# An antibody Fv modelled against the iron donor CyaY

CyaY is an iron donor protein of the frataxin family, here from Pseudomonadota. The site addressed by the antibody comprises its N-terminus, the start of its first helix and the neighbouring strands and turns. All structures and binding outcomes described here are computed predictions, and none is measured.

The target sequence is: MSENNFDLIAENAIQAIMDKMENAEGAEDMELDLINGVLQAGFEDGSKIIINKQSPARQIWLASPLGPAHFSFDAESQSWRDDRSGEVLERVLERAMSQKLGTTIRLD

The starting heavy and light variable domains are: VH: EVQLVESGGGLVQPGGSLRLSCVASGFTFSDNSMNWVRQAPGKGLEWLSYINRDGSNTYYADSVKGRFTISRDNAKNSMYLQMNSLRAEDTAVYYCVRGKQLRTPDITFETIDSWGQGTLVTVSS VL: DIVMTQSPLSLPVTPGEPASISCRSSQSLLFYGYSFLDWYLQKPGQSPQLLIYLASSRFSGVPDRFSGSGSGTDFTLKISRVEAEDVGVYYCMQNVDWYTFGQGTRLEIK

Predicted starting complex, target first:
């Protein structure tokens, strides 16, 4: 997808991810900020989850205590998928949040 | 009323250069990306180049990459196309075209909506 | 590269009758549940004007006799009752990898 529409769509996707994280049951101890297109989730132990777009790569990047993940939009499945594992972004994010919060987190 | 007025077209020999201008009115020019699109006589439409709203990013079709340069001057509500190493196949009407952001309930995306009247460029010996 | 193919290339119609124009893309245009396919009309002696975006959404001021349908790779523009002012060349355009137009369909009154 060309950069003009990638930027708009990725920004919308990151906002939608933030909305899901804000509404997640069991995530009350997480601090969540979206500043200049960088979504940060902070936890009590000082660790962070960071989500931002990488326009030259046409990707959304996630950094967490589980390690980095680089998601490309997959047209066949209509989802953001890790370029190495093929995992869906929301699944990776649920796993990272669940580990930090000590409870099962769902981002439906 | 959105208006885009191209100028600078004319007759030029192969290998020559020409600079096209587009003056915008009726909208906030610095809020929109801009494009050049051409139409050879009796032929279809070919997108050539894109420039984002502050001019920091530019893109080109392969057919003109390295020969054409898009630029803008937001203080003058103007966009430009510098055309070098012109060829007979560059003969066309050249349109200045506005990028427009549109919304659905789910997404914001960009397309092209407003076109100028065009300026004719003829490349001939 | 994404190739856009239109049919027919020439479409003579009787006023008041329906018209249908097909557009096929060499690659899927479906992203985030939307097909990034636009339709333009170039009336004689005029510049193109946007009719339909995202395959099926009418642009502001476009009469409701124009409708778009299709998804992925196959798209159709329909005019329910052709009027004399609808004469011109219709272009589909992909909006996934910048912009590529179909070759055009000339609609004429017979």
């Amino acid at each position: 997808m060309s950069e003009n529409n990638f930027d708009l769509i990725a920004e919308n996707a990151i906002q939608a991810i933030m909305d899901k994280m804000e509404n997640a049951e069991g995530a009350e101890d997480m601090e969540l900020d979206l500043i200049n297109g960088v979504l940060q989730a902070g936890f009590e132990d000082g660790s962070k989850i960071i989500i931002n777009k990488q326009s030259p790569a046409r990707q959304i990047w996630l950094a967490s205590p589980l390690g980095p993940a680089h998601f490309s939009f997959d047209a066949e499945s209509q989802s953001w998928r890790d370029d190495r594992s093929g995992e869906v972004l929301e699944r990776v994010l649920e796993r990272a949040m669940s580990q930090k919060l000590g409870t099962t987190i769902r981002l439906d | 009323e959105v208006q885009l007025v191209e100028s600078g077209g004319g007759l030029v020999q192969p290998g020559g250069s020409l600079r096209l201008s587009c003056v915008a009115s009726g909208f906030t020019f610095s809020d929109n990306s801009m494009n050049w699109v051409r139409q050879a006589p009796g032929k279809g439409l070919e997108w050539l180049s894109y420039i984002n709203r502050d001019g920091s990013n530019t893109y080109y079709a392969d057919s003109v990459k390295g020969r054409f340069t898009i630029s803008r001057d937001n203080a003058k509500n103007s966009m430009y196309l510098q055309m070098n190493s012109l060829r007979a196949e560059d003969t066309a009407v050249y349109y200045c075209v506005r990028g427009k952001q549109l919304r659905t309930p789910d997404i914001t995306f960009e397309t092209i909506d407003s076109w100028g009247q065009g300026t004719l460029v003829t490349v001939s010996s | 590269d994404i190739v856009m193919t239109q049919s027919p290339l020439s479409l003579p119609v009787t006023p008041g009758e329906p018209a249908s124009i097909s557009c096929r893309s060499s690659q899927s245009l479906l992203f985030y549940g939307y097909s990034f396919l636009d339709w333009y009309l170039q009336k004689p002696g005029q510049s193109p004007q946007l009719l339909i975006y995202l395959a099926s959404s009418r642009f502001s001021g476009v009469p409701d006799r124009f409708s778009g349908s299709g998804s992925g790779t196959d798209f159709t523009l329909k005019i329910s009752r052709v009027e004399a002012e609808d004469v011109g060349v219709y272009y589909c355009m992909q909006n996934v990898d910048w912009y590529t137009f179909g070759q055009g369909t000339r609609l004429e009154i017979k």

Numbering is sequential along each chain. Antibody residues are labelled heavy or light, and residues without a chain label belong to the target. Each variant is made from, and compared with, the parent sequence, meaning the best design up to that point.

## Light CDR1 between the helix and the strands

It seems from the model that the light Y32F variant binds about as strongly as the parent sequence. In CDR1, light Y32 rests against I9, F73 and W80, and hydrogen-bonds to W80 and, through a backbone contact, to Q78. Phenylalanine loses the bond to W80 but keeps the rest, suggesting that the hydroxyl contributes little. The parent sequence is retained.

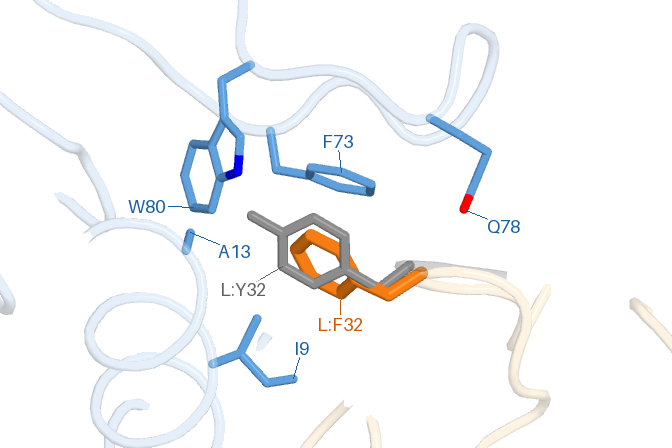
Light Y32F beside target I9, F73, Q78 and W80, with the old side chain in gray, the new one in orange and target residues in blue. The close-ups each come from a single predicted structure, whose polar contacts are dashed; the text goes by what most predictions agree on, which may be fewer bonds.

For light F36P, predicted binding is much weaker than that of the parent sequence. Light F36, further along the same loop, lies against M1 and I9, whereas the proline variant cannot be placed reliably on the target. Proline removes the aromatic surface and constrains the backbone, and either effect could be responsible. The mutation is discarded.

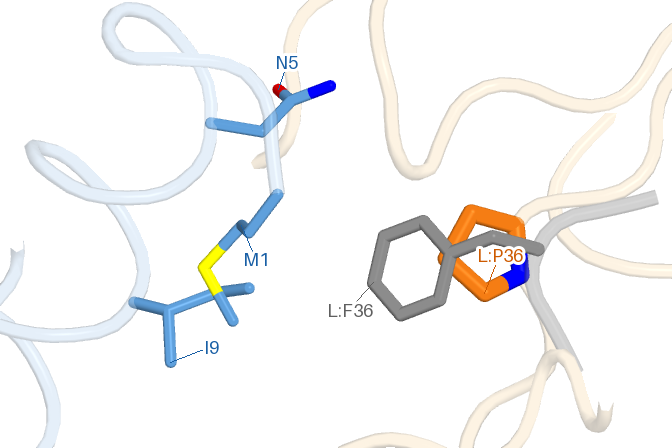
Light F36P with target M1, N5 and I9.

What is modelled next is light Y32N, and it appears to impair binding severely. Asparagine preserves the backbone hydrogen bond with Q78 but loses the bond to W80 and all the packing on I9, F73 and W80. Since phenylalanine is tolerated here, the likely cause is the missing ring: a short, polar amide covers this hydrophobic patch poorly. Light Y32 stays.

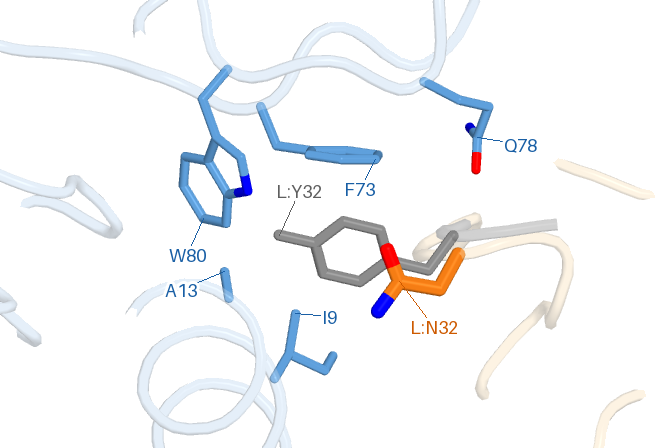
Light Y32N with target I9, A13, F73, Q78 and W80.

## The CDR3 loops and their neighbours at the first helix

Swapping in heavy E110W/light L30I is expected to leave the antibody a far weaker binder. In the parent sequence, heavy E110 in CDR3 hydrogen-bonds to N4 and makes a backbone bond with N5, while light L30 in CDR1 leans on Q78. The variant has no dependable binding pose, so its contacts cannot explain the result. The bulky indole or the β-branched isoleucine may fit badly, but their effects cannot be separated, and neither is kept.

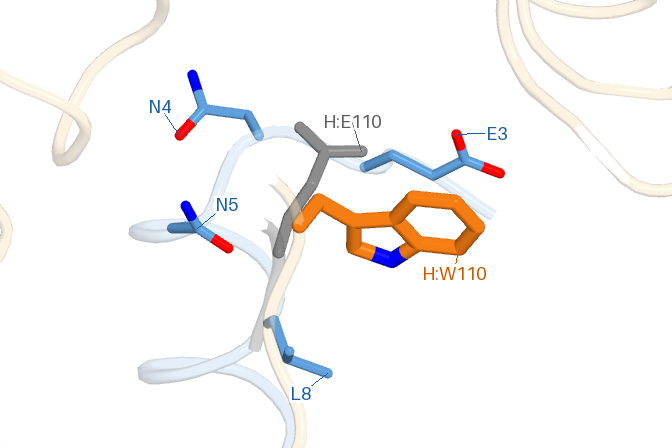
Heavy E110W with target E3, N4, N5 and L8.

The predicted outcome of light N95L is a more stable complex. Light N95, in CDR3, hydrogen-bonds to N5, and with leucine the link to N5 is a backbone hydrogen bond. The amide thus appears dispensable, although this contact alone does not explain the gain. Nearby contacts also differ in the new model, where light V96 pairs with the backbone of F6 instead of S2. This variant becomes the parent sequence.

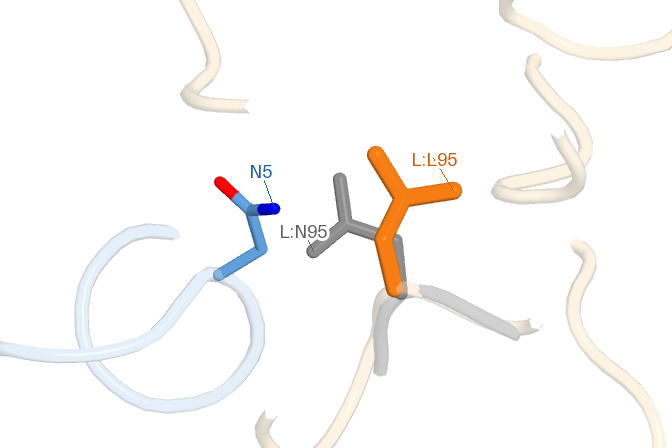
Light N95L near target N5, with the old binder laid onto the new pose.

Applied to this binder, heavy Q101R/light F36Y is predicted to be beneficial. Heavy Q101, in CDR3, has no persistent target contact at this stage, and arginine only grazes S2 and L8. Light Y36 packs on N5 and I9 just as phenylalanine does in the parent sequence, so the ring still covers the helix. These small differences neither account for the improvement nor show which mutation supplies it. Both are carried forward.

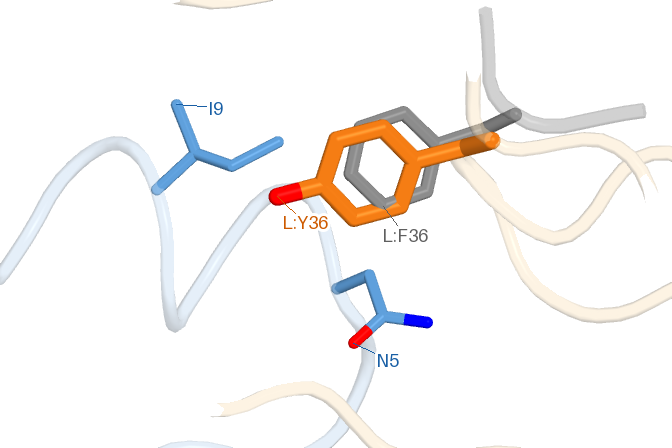
Light F36Y with target N5 and I9.

The light V96Y variant seems, in the prediction, to bind far less strongly than the parent sequence. The backbone of light V96 hydrogen-bonds to that of F6, but tyrosine pairs with S2 instead and rests on M1. The whole antibody shifts. Heavy Y50 moves from E3 to N4 and light Q27 loses its hydrogen bond to R58, while heavy Y59 gains a bond to E3 and heavy I107 reaches I9. The large ring probably cannot be accommodated in the arrangement that valine allows, and valine is retained.

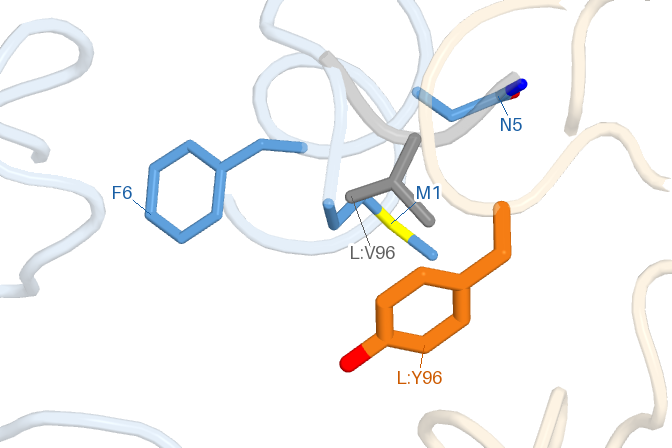
Light V96Y with target M1, N5 and F6.

## The light chain around R58 and F73

Against the parent sequence, light D97Y is computed to bind more strongly. Light D97, in CDR3, forms a hydrogen bond with N4 and a salt bridge with R58. Tyrosine gives up both and packs on R58, and the hydrogen bonds from heavy Y50 to E3 and from light Q27 to R58 also disappear. An aromatic ring can lie along an arginine's aliphatic stem or guanidinium group, which may be worth more here than an ion pair competing with water. Light Y97 enters the parent sequence.

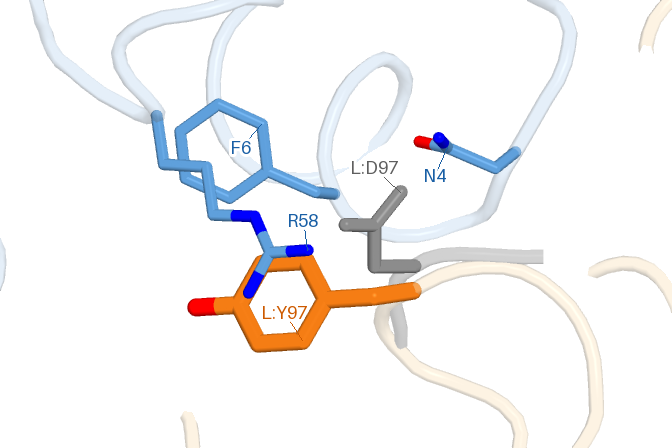
Light D97Y with target N4, F6 and R58.

Modelling light F31P suggests that it greatly impairs binding. Light F31, in CDR1, contacts I9 and F73, and proline still touches both. Its neighbour light L30, however, loses both its packing and its backbone hydrogen bond with Q78. Proline plausibly distorts the loop while offering less surface than an aromatic ring. The mutation is not adopted.

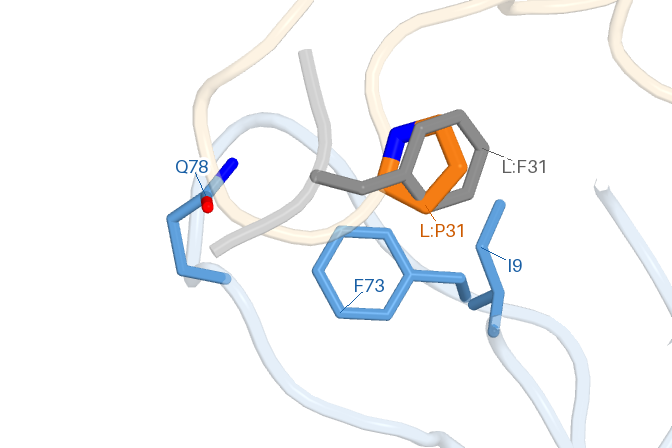
Light F31P with target I9, F73 and Q78.

Introducing light Y97R is expected to give a weaker binder. Arginine exchanges the tyrosine's packing on R58 for hydrogen bonds to S55, including its backbone. Light Q27 regains its bond to R58, while heavy R101 loses contact with L8. The added hydrogen bonds apparently do not compensate for the ring, and a positive charge beside R58 may also be unfavourable. Tyrosine remains.

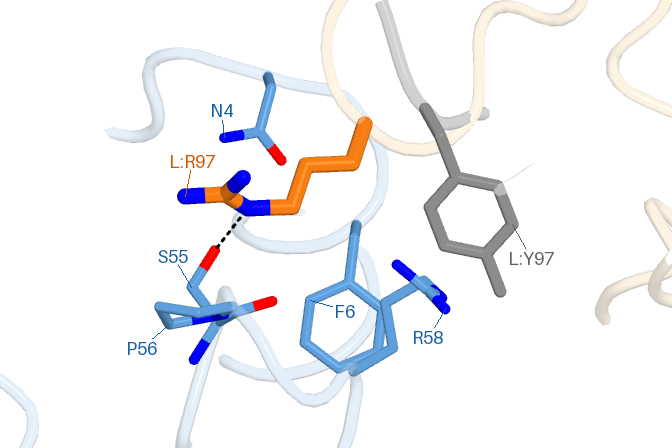
Light Y97R with target N4, F6, S55, P56 and R58.

## Heavy CDR3 and the light chain on either side of the helix

Heavy F109Q/E110S is predicted to destabilize the complex markedly. Within CDR3, heavy F109 makes only marginal contact with N5 and L8, and heavy E110 has a backbone hydrogen bond with N5. No convincing pose emerges for the variant. These sparse contacts hardly explain so large an effect; the phenylalanine might support the loop's shape, but neither mutation is tested alone. Both are dropped.

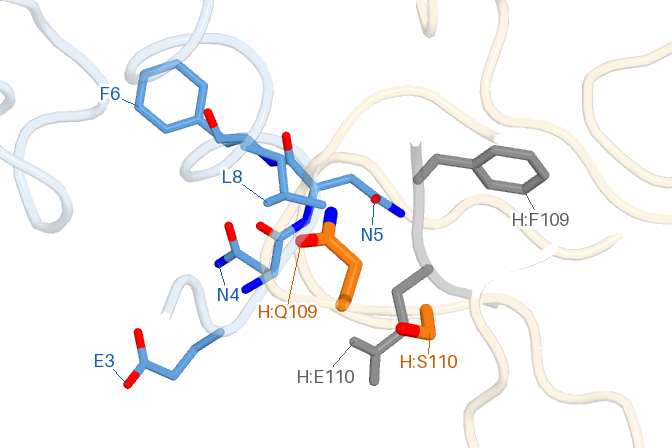
Heavy F109Q/E110S with target E3, N4, N5, F6 and L8, the variant laid onto the earlier design's pose.

Light F31E/L95F is predicted to be highly detrimental to binding. Light E31 keeps the contact with I9, but leaves F73 and forms a salt bridge with R58. Light F95 preserves the backbone bond with N5. Elsewhere, light L30 moves from Q78 to A75, light S28 and V96 gain contacts with R58, and heavy R101 leaves L8. A carboxylate is a poor match for the hydrophobic patch, although the larger residue at light 95 may share responsibility. The parent sequence is unchanged.

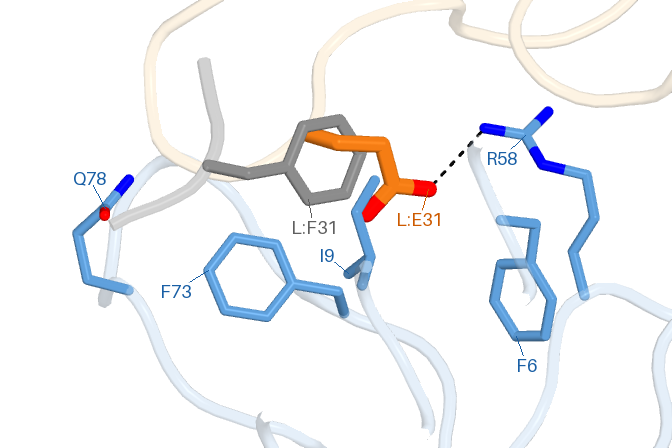
Light F31E with target F6, I9, R58, F73 and Q78.

In the model, heavy E110Y/light F31Y binds more strongly than the parent sequence. Heavy Y110 keeps the backbone bond with N5 and adds packing on E3, N4 and L8. Light Y31 extends the phenylalanine's contacts with I9 and F73 to include F6. Heavy N57 and Y59 release E3, which now hydrogen-bonds to heavy S33 and, through its backbone, to heavy Y50; the latter also rests on S2. Broader aromatic coverage of the helix is a plausible explanation, though neither mutation can be credited alone. Both join the parent sequence.

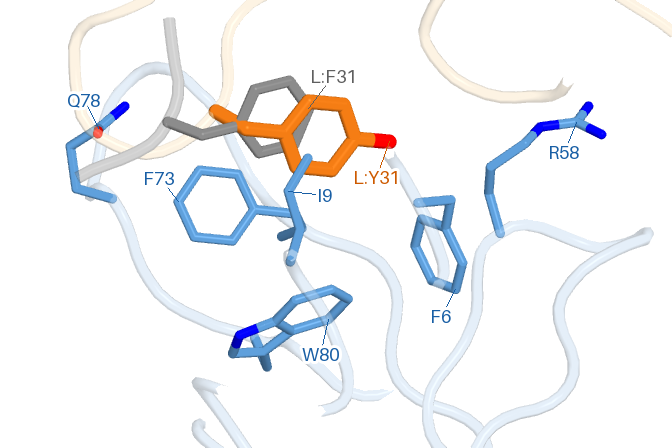
Light F31Y with target F6, I9, R58, F73, Q78 and W80.

For light Y31Q, the computed binding is far weaker. Glutamine keeps no lasting contact with the target, whereas tyrosine covers F6, I9 and F73. The pose shifts, breaking the contacts of light Q27 with R58, light L30 with A75 and light G33 with Q78. This single mutation supports the inference that a ring at light 31 anchors CDR1, and tyrosine is retained.

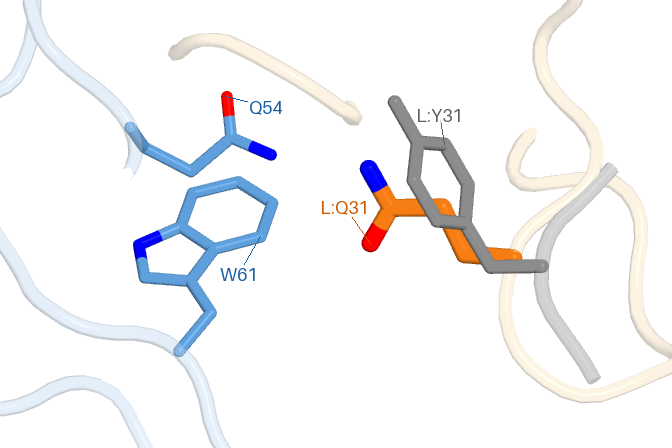
Light Y31Q with target Q54 and W61, the old binder laid onto the new pose.

## The resulting interface

The best design overall carries heavy Q101R/E110Y and light F31Y/F36Y/N95L/D97Y. It is predicted to bind far better than the starting design, with a confidently modelled interface.

Its sequences are: VH: EVQLVESGGGLVQPGGSLRLSCVASGFTFSDNSMNWVRQAPGKGLEWLSYINRDGSNTYYADSVKGRFTISRDNAKNSMYLQMNSLRAEDTAVYYCVRGKRLRTPDITFYTIDSWGQGTLVTVSS VL: DIVMTQSPLSLPVTPGEPASISCRSSQSLLYYGYSYLDWYLQKPGQSPQLLIYLASSRFSGVPDRFSGSGSGTDFTLKISRVEAEDVGVYYCMQLVYWYTFGQGTRLEIK

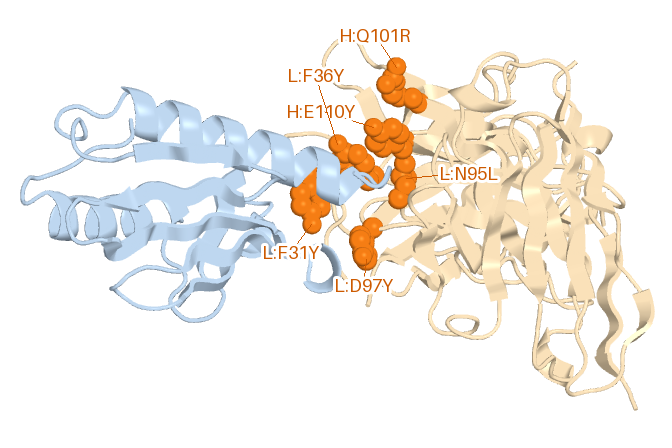
The final complex, with the target in pale blue, the binder in pale orange and side chains that differ from the start as orange spheres.

The predictions favour aromatic coverage of the hydrophobic patch formed by F6, I9, F73 and W80. Light 31 and 32 are each served by phenylalanine or tyrosine, as is light 36 against N5 and I9. Beside R58, light 97 does better with tyrosine than with either charged residue tried. Light 96 suits a compact valine, whose backbone pairs with N5 and F6, and light 95 favours leucine over asparagine.

At the N-terminus, heavy Y110 covers E3, N4 and L8, though its benefit is seen only in combination. Light W98 lies along S2, E3 and N4, and E3 finds polar partners in heavy S33, Y50 and R53, but none of these antibody positions is varied.

The models disfavour proline at light 31 or 36, polar amides in place of the rings at light 31 and 32, a bulky ring at light 96 and arginine at light 97. On this target, they tend to reward well-fitted packing over additional hydrogen bonds or salt bridges.